# Fitting an antibody Fv to a Sulfurimonas globin

This site on a globin from Sulfurimonas sp. mixes hydrophobic side chains with charges of both signs and stretches of loop backbone. A binder has to cover the apolar patches without leaving buried polar groups unpaired. Every structure and binding effect described here is computed rather than measured.

Target sequence: MSNFKITPTVFGQRPDFPKPNPEFMKAIGGEKGMQELFDKFYDMVSQSDIAHFFPQDEEEMNEVKKRNTLYFIEFFGGAKKYSSLAGKSMDVIDMHIGFSITEKARWAWLGVVEDLLQDLDIDDNLKQGFWDTFESFSKWTVNRDTIVKSYEDLVKL

Starting Fv: VH: EVQLVESGPSLVKPSQTLSLTCSVTGDSITDAYWNWIRKFPGNKLEFMGYIDYSGKPHYKPSLKSRISITRDTSKNQYFLQLNSVTAEDTATYYCARGDQPYNSWRYVLTYWGQGTSVTVSS VL: DIQMTQTTSSLSASLGDGITISCRASQDNGSLVNWYQQKPDGTVKLLIYYDYYLQSGVPSRFSGSGSGTDYSLTISNLEQEDIATYFCQQQHFRRLTFGGGTKLEIK

Co-folded model of the target and the binder:
């Protein structure tokens, strides 16, 4: 039923991704619905193979949840509260340059996205659109490869 | 050019409060992340905490009960208070500015002060 | 949380040599490593951030590498000014952890 396909990240290229569809946010109950969705998402991430990428301290994790939820609400056309934070860019490359994000980590993250979408009682077209956006969006976060052992090898890819 | 200078007493008696000042020139302390780091005898470095651009402090959990970091934006200074010191707090104390390359959420300690030596002894 | 280990506490080399200083994290938490130089006079400088990037004003004979839990700082063509103690450091959110340092002496 789902057509949730993952394609490999191509280093040296920045793939376009579909514009986020504001109808997704409407369908799940607006900004409040998005807050609930991403709260659930980060709870699922905390129980996943990528949990170690996130804070172990509850207060720090709550700050990550709040910050990233503001990002995605704005990303989907909601209130512009993320971009109003002290000069923070919505540039996903800049947001992740200080983390070691591998293709394997991206696949694990997308696995959590798939599980999240399966629980939603909304139109399959909206689920597919969300997937397509984040499958492409997540390629911009990848800045390491598990088989790449040096910076020189990473730049050549 | 950003410069940081630590000042305060070089000797503090046990159970007293250690108070240090970091004076910053070349930029405003209302930007960036302003850290306190200490170096113990034997070259071990320990992160103590920082005060962020909005004036909110964040502390290493093991120090949280006895540390306070504050600032005075009009003097472009920030401060360390460490209560109930013991001989184990003998160290060289550094202030350091944290910057976020590419406006990411992580920072690096770009500029450091010269450090000030503090001995805790009766 | 994460421990940063520099197993070599002291290193001696000759002018013009190349050396590598190692640093190991106790686990891979997706974080990157920064390198700092502390001169004998106490002056501390950032050399390398996020594993690879050379800080402005740092000579190109310094370079960083690493992946997973294993990180290194390489200095080529050693000069007298390189006499210092070198620290690796990792940040995981609000938690900064330093290695124990490696003191470099030049014969």
């Amino acid at each position: 039923m789902s057509n949730f396909k993952i394609t490999p990240t191509v280093f040296g290229q920045r793939p376009d991704f579909p514009k986020p569809n504001p109808e997704f946010m409407k369908a799940i109950g607006g900004e409040k619905g998005m807050q609930e969705l991403f709260d659930k998402f980060y709870d699922m991430v905390s129980q996943s193979d990528i949990a170690h990428f996130f804070p172990q301290d509850e207060e720090e994790m709550n700050e990550v949840k709040k910050r990233n939820t503001l990002y995605f609400i704005e990303f989907f056309g909601g209130a512009k509260k993320y971009s109003s934070l002290a000069g923070k860019s919505m540039d996903v490359i800049d947001m992740h340059i200080g983390f070691s994000i591998t293709e394997k980590a991206r696949w694990a993250w997308l696995g959590v996205v798939e599980d999240l979408l399966q629980d939603l009682d909304i139109d399959d077209n909206l689920k597919q659109g969300f997937w397509d956006t984040f499958e492409s969006f997540s390629k911009w976060t990848v800045n390491r490869d598990t088989i790449v052992k040096s910076y020189e090898d990473l730049v050549k890819l | 050019e950003v410069q940081l200078v630590e000042s305060g007493p070089s000797l503090v008696k046990p159970s007293q409060t250690l108070s240090l000042t970091c004076s910053v020139t070349g930029d405003s302390i209302t930007d960036a992340y302003w850290n306190w780091i200490r170096k113990f005898p034997g070259n071990k470095l320990e992160f103590m905490g920082y005060i962020d651009y909005s004036g909110k402090p964040h502390y290493k959990p093991s120090l949280k009960s006895r540390i306070s970091i504050t600032r005075d934006t009009s003097k472009n200074q920030y401060f360390l208070q460490l209560n109930s010191v013991t001989a184990e707090d003998t160290a060289t104390y550094y202030c350091a500015r944290g910057d976020q390359p590419y406006n990411s959420w992580r920072y690096v300690l770009t500029y450091w002060g010269q450090g000030t030596s503090v001995t805790v002894s009766s | 949380d994460i421990q940063m280990t520099q197993t070599t506490s002291s290193l001696s080399a000759s002018l013009g040599d190349g050396i590598t200083i190692s640093c190991r994290a106790s686990q891979d938490n997706g974080s990157l490593v920064n390198w700092y130089q502390q001169k004998p006079d106490g002056t501390v400088k950032l050399l390398i951030y996020y594993d690879y990037y050379l800080q402005s004003g740092v000579p190109s004979r310094f370079s960083g590498s690493g992946s997973g839990t294993d990180y290194s700082l390489t200095i080529s063509n050693l000069e007298q000014e390189d006499i210092a103690t070198y620290f690796c450091q990792q940040q995981h959110f609000r938690r900064l952890t330093f290695g124990g340092g490696t003191k470099l002496e030049i014969k």

Numbering is sequential along each chain. Binder residues are marked VH or VL, and all others belong to the target.

## VH Arg106 to Ile, VL Gly30 to Ser, VL His92 to Ala

In the starting design, VH Arg106 lies against Gly98 and Phe99, and VL His92 against Phe53. These two residues and VL Gly30 hydrogen-bond to the backbone of Gly98, Phe54 and Ser100, respectively. Should these swaps be made, recognition of the target is predicted to deteriorate sharply. The variant cannot be placed reliably. Lost backbone bonds may contribute, but no single swap can be blamed.

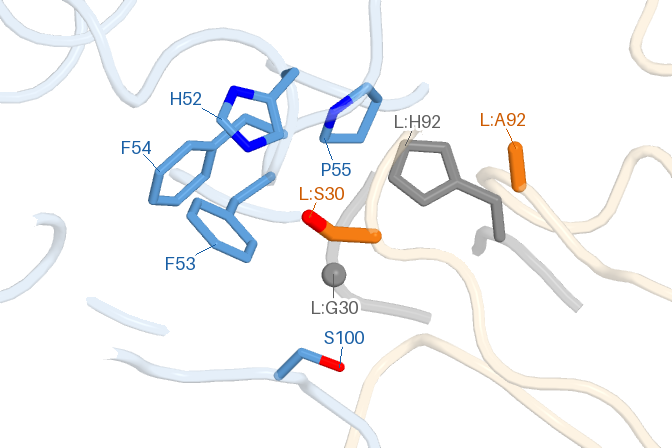
VL Gly30 to Ser and VL His92 to Ala near His52, Phe53, Phe54 and Ser100, with old side chains gray, new ones orange and target residues blue. The close-ups each come from a single predicted structure, whose polar contacts are dashed; the text goes by what most predictions agree on, which may be fewer bonds.

## VH Tyr102 to Gln, VH Arg106 to Asp, VL Asp51 to Trp

VH Tyr102 rests on Asp94 and Ile97, VH Arg106 covers Gly98 and Phe99, and VL Asp51 forms a salt bridge with Arg144. Against the running best, this variant is predicted to bind far more weakly. No dependable binding geometry emerges, plausibly because aromatic packing and a charge pair are removed together.

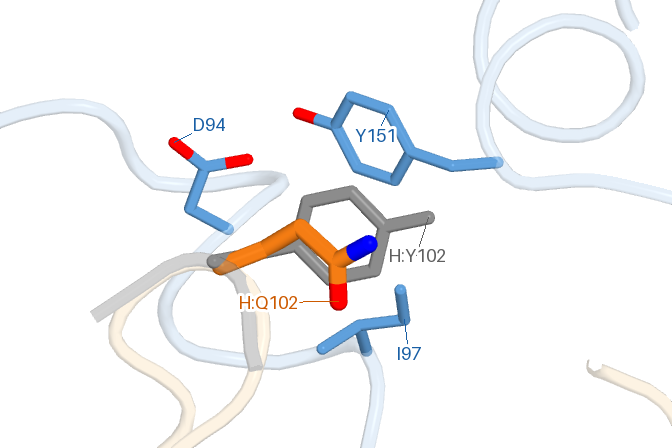
VH Tyr102 to Gln beside Asp94, Ile97 and Tyr151.

## VH Tyr102 to Trp, VL Leu32 to Trp, VL Arg95 to His

VH Tyr102 contacts Asp94 and Ile97, VL Leu32 spans Gly98 through Ser100, and VL Arg95 pairs with Asp57 and Glu60. Predicted binding under these swaps is severely impaired. The new contacts are uncertain, but two indoles may crowd the interface, and a mostly neutral histidine is a poor substitute for arginine beside carboxylates.

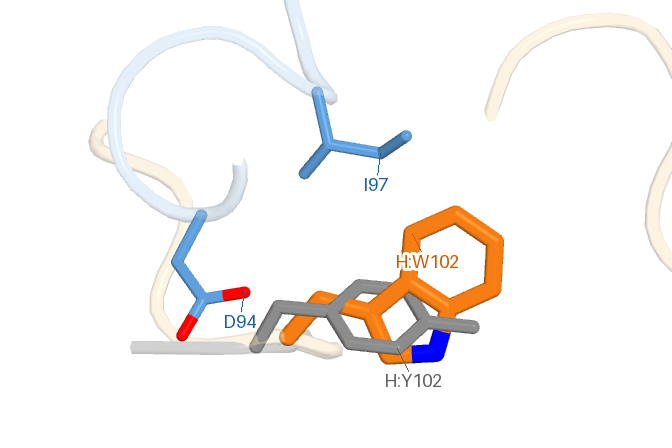
VH Tyr102 to Trp, overlaid on the earlier design's pose, with Asp94 and Ile97.

## VL Leu32 to Pro

VL Leu32, in CDR-L1, touches Gly98, Phe99 and Ser100. Carrying proline here, the modelled complex appears more stable than the running best, and the swap is kept. Proline contacts only Gly98, while VL Tyr52 gains a hydrogen bond to the Asn143 backbone. A compact residue that restricts its own backbone may seat the loop better.

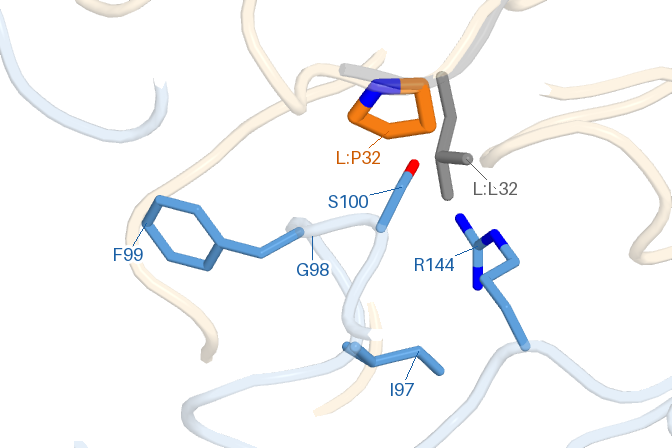
VL Leu32 to Pro with Ile97 through Ser100 and Arg144.

## VH Trp105 to Glu, VL Asn29 to Val, VL Asp51 to Leu

VH Trp105 sits against Arg67, Tyr82 and Lys88 and hydrogen-bonds to Tyr82. VL Asn29 grazes His52 and Phe53, and VL Asp51 pairs with Arg144. The computed effect of the swaps on binding is detrimental. The glutamate forms salt bridges with Arg67 and Lys88, the valine stays peripheral, and the leucine finds no lasting partner. VL Tyr52 also loses its Asn143 bond. The new charge pairs apparently fail to repay the combined losses.

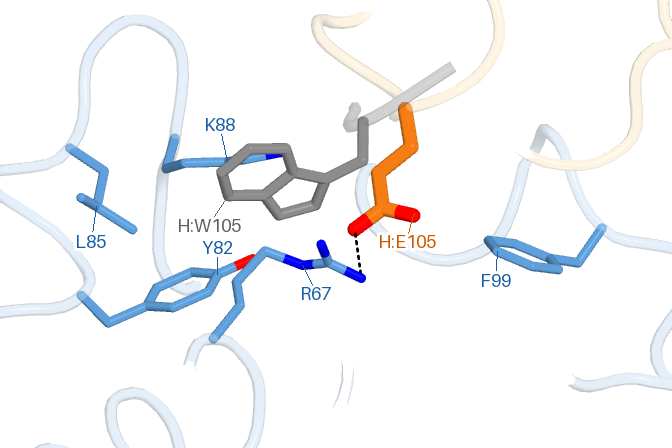
VH Trp105 to Glu among Arg67, Tyr82, Leu85 and Lys88.

## VH Arg106 to Val, VL Gly30 to Asn, VL Arg95 to Asn

VH Arg106 covers Gly98 and Phe99, VL Gly30 bonds backbone to backbone with Ser100, and VL Arg95 pairs with Glu60. The predicted interaction between the target and this variant suffers greatly. Its position on the target is unresolved. Losing the salt bridge may matter, as may replacing glycine, which allows backbone angles that most residues resist.

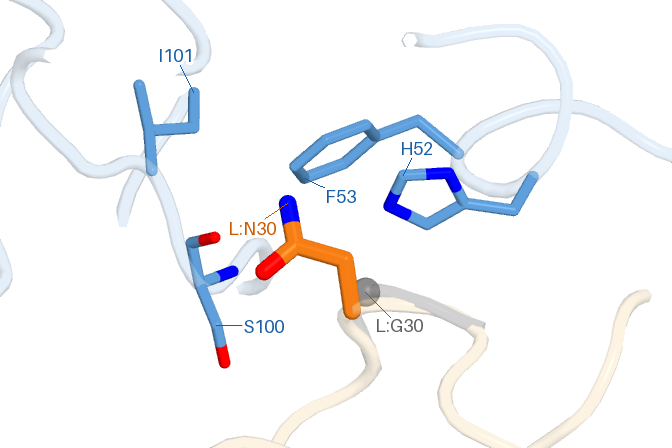
VL Gly30 to Asn, overlaid on the earlier design's pose, with His52, Phe53, Ser100 and Ile101.

## VH Tyr102 to Ala

VH Tyr102, in CDR-H3, now lies across Asp94, Ile97 and Tyr151. Should it become alanine, recognition is expected to deteriorate. Of these contacts only Tyr151 remains, and the bond from VL Tyr52 to Asn143 disappears. A methyl group is probably too small to cover this patch.

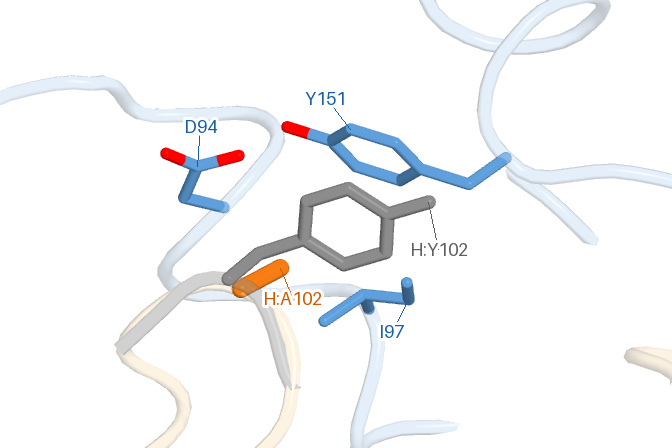
VH Tyr102 to Ala beside Asp94, Ile97 and Tyr151.

## VL Phe93 to Tyr

VL Phe93, in CDR-L3, nestles among Phe53, Phe54, Pro55 and Val64. Against the running best, the tyrosine variant is predicted to bind tighter, and it is carried forward. It keeps that packing and adds a hydrogen bond to the Phe53 backbone, while the VH Ser104 backbone gains one to Lys88. Tyrosine likely suits a hydrophobic patch edged with polar backbone.

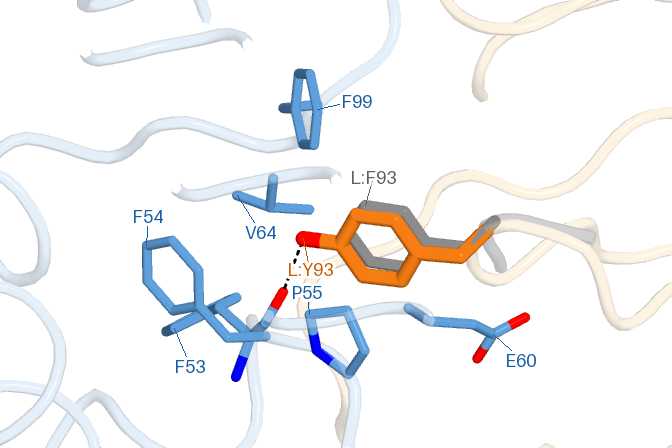
VL Phe93 to Tyr among Phe53, Phe54, Pro55 and Val64.

## VL Asn29 to Thr

VL Asn29, in CDR-L1, only brushes His52 and Phe53. Modelled binding under this swap is impaired. Threonine makes the same glancing contacts, so these do not explain the result.

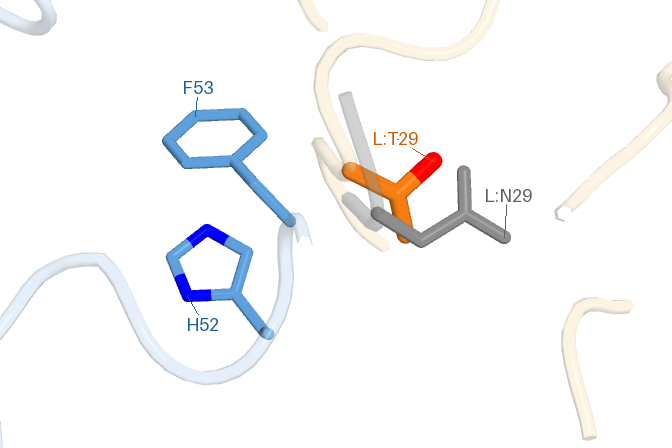
VL Asn29 to Thr near His52 and Phe53.

## VL Asn29 to Arg

The same asparagine beside His52 and Phe53 gives way to a long cationic side chain. Carrying arginine, the computed complex appears less stable than the running best. Arginine reaches His52 and Gln56, and VL Tyr93 trades its Phe53 bond and Phe54 packing for contacts with Glu60 and Glu63. Since threonine also loses ground, asparagine may help maintain the local loop shape.

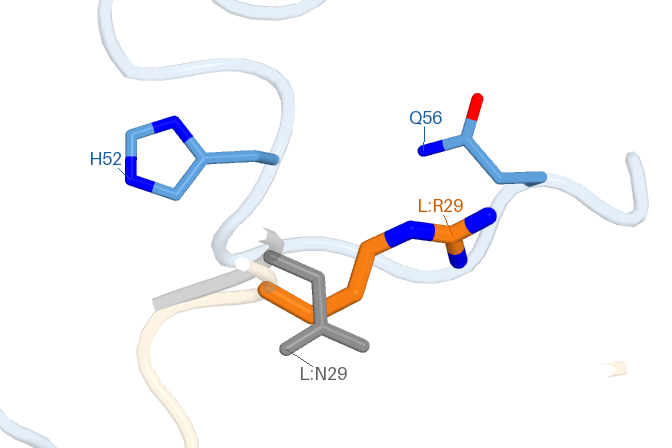
VL Asn29 to Arg near His52 and Gln56.

## VH Asp31 to Ser, VH Arg106 to Gln, VL Ser31 to Val

VH Asp31 has no stable target contact, VH Arg106 covers Gly98 and Phe99 and bonds to the Gly98 backbone, and VL Ser31 skims Ser100. The predicted effect on binding is favorable, and all three swaps are kept. VH Ser31 remains uninvolved, and VH Gln106 makes only light contact. VL Val31, VL Pro32 and VL Tyr93 now meet Phe99, and VL His92 bonds to the His52 backbone, although VL Asp51 loses a bond to Ser100. Better burial of Phe99 is a plausible cause, but no swap is tested alone.

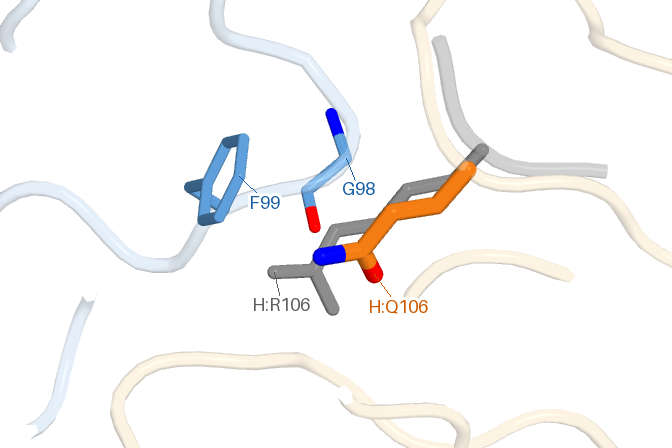
VH Arg106 to Gln beside Gly98 and Phe99.

## VH Leu109 to Phe

VH Leu109, in CDR-H3, makes no persistent contact with the target. The modelled interaction is essentially unaffected by this swap, and leucine stays. Phenylalanine also fails to engage the target, which probably explains the tie despite a new bond from the VL Arg94 backbone to Glu60.

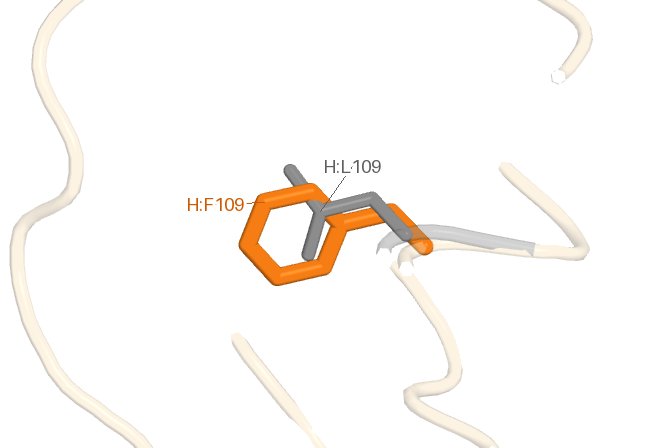
VH Leu109 to Phe, with no target residue near enough to draw.

## VH Asn103 to Gly, VH Tyr107 to Ile, VL Tyr53 to Ile

VH Asn103 touches Gly87 and bonds to its backbone, VH Tyr107 has no regular target partner, and VL Tyr53 contacts Ile97 and Lys149 through Tyr151. Should these swaps be made, recognition is predicted to improve, so all three join the running best. The VH Gly103 backbone bonds to Lys88, VH Ile107 stays unengaged, and VL Ile53 retains Ile97 and Tyr151. The VL Val31 backbone gains a bond to Ser100, and CDR-L2 adds packing against Arg144 and Ser150, while VH Trp105 loses packing against Tyr82. Together, the smaller side chains may let the loops settle closer.

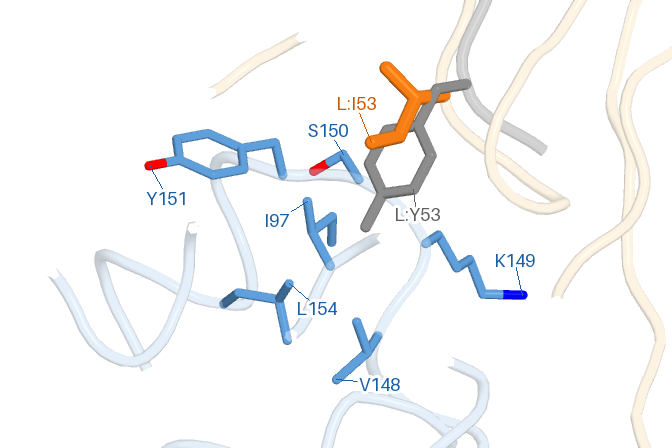
VL Tyr53 to Ile with Ile97, Val148 through Tyr151 and Leu154.

## VH Tyr102 to Lys, VH Gly103 to His, VL Tyr52 to His

VH Tyr102 covers Asp94, Ile97 and Tyr151, and VH Gly103 bonds to Lys88. VL Tyr52 bonds to the Asn143 backbone and lies along Arg144 and Val148 through Ser150. Against the running best, this variant is expected to bind much more weakly. No reliable complex is obtained, possibly because two well-packed tyrosines and a flexible glycine go at once.

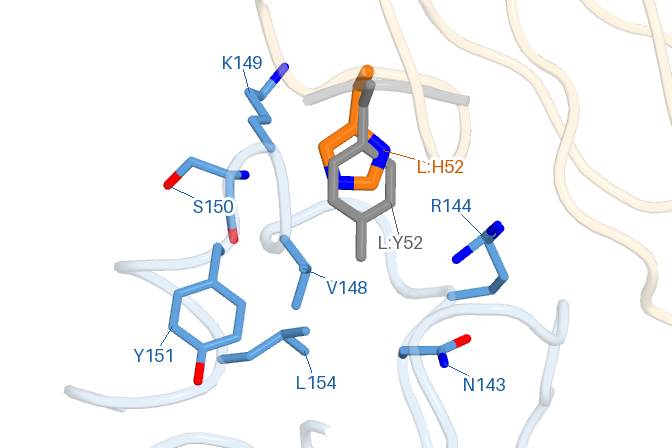
VL Tyr52 to His, overlaid on the earlier design's pose, with Asn143, Arg144 and Val148 through Tyr151.

## The combined swaps

The best design overall carries VH Asp31 to Ser, VH Asn103 to Gly, VH Arg106 to Gln, VH Tyr107 to Ile, VL Ser31 to Val, VL Leu32 to Pro, VL Tyr53 to Ile and VL Phe93 to Tyr. Its interface is modelled with confidence, and its predicted binding is far better than that of the start.

Final Fv: VH: EVQLVESGPSLVKPSQTLSLTCSVTGDSITSAYWNWIRKFPGNKLEFMGYIDYSGKPHYKPSLKSRISITRDTSKNQYFLQLNSVTAEDTATYYCARGDQPYGSWQIVLTYWGQGTSVTVSS VL: DIQMTQTTSSLSASLGDGITISCRASQDNGVPVNWYQQKPDGTVKLLIYYDYILQSGVPSRFSGSGSGTDYSLTISNLEQEDIATYFCQQQHYRRLTFGGGTKLEIK

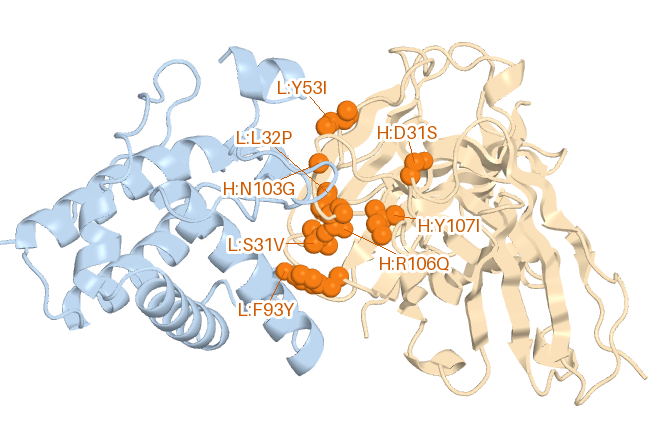
The final complex, with the target pale blue, the binder pale orange and side chains that differ from the start as orange spheres.

The predictions favor aromatic side chains at separate anchor points. Single swaps support tyrosine at VH 102, over Ile97, and at VL 93, beside Phe53. VH Trp105 and VL Tyr52 also combine packing with hydrogen bonding, though their evidence comes from grouped swaps. Along Ile97 through Ser100, the models favor compact residues, most clearly VL Pro32, alongside VL Gly30, VL Val31 and VL Ile53. VH Gln106 bonds to the Gly98 backbone in the final model, so that position appears to need a hydrogen-bond donor more than a charge.

The favored interface also offers Lys88 hydrogen-bond partners in CDR-H3 and pairs VL Asp51 with Arg144, VL Arg94 with Glu60 and Glu63, and VL Arg95 with Glu60. The predictions argue against replacing VL Asn29, trimming VH Tyr102, or removing several established packing contacts and polar bonds at once.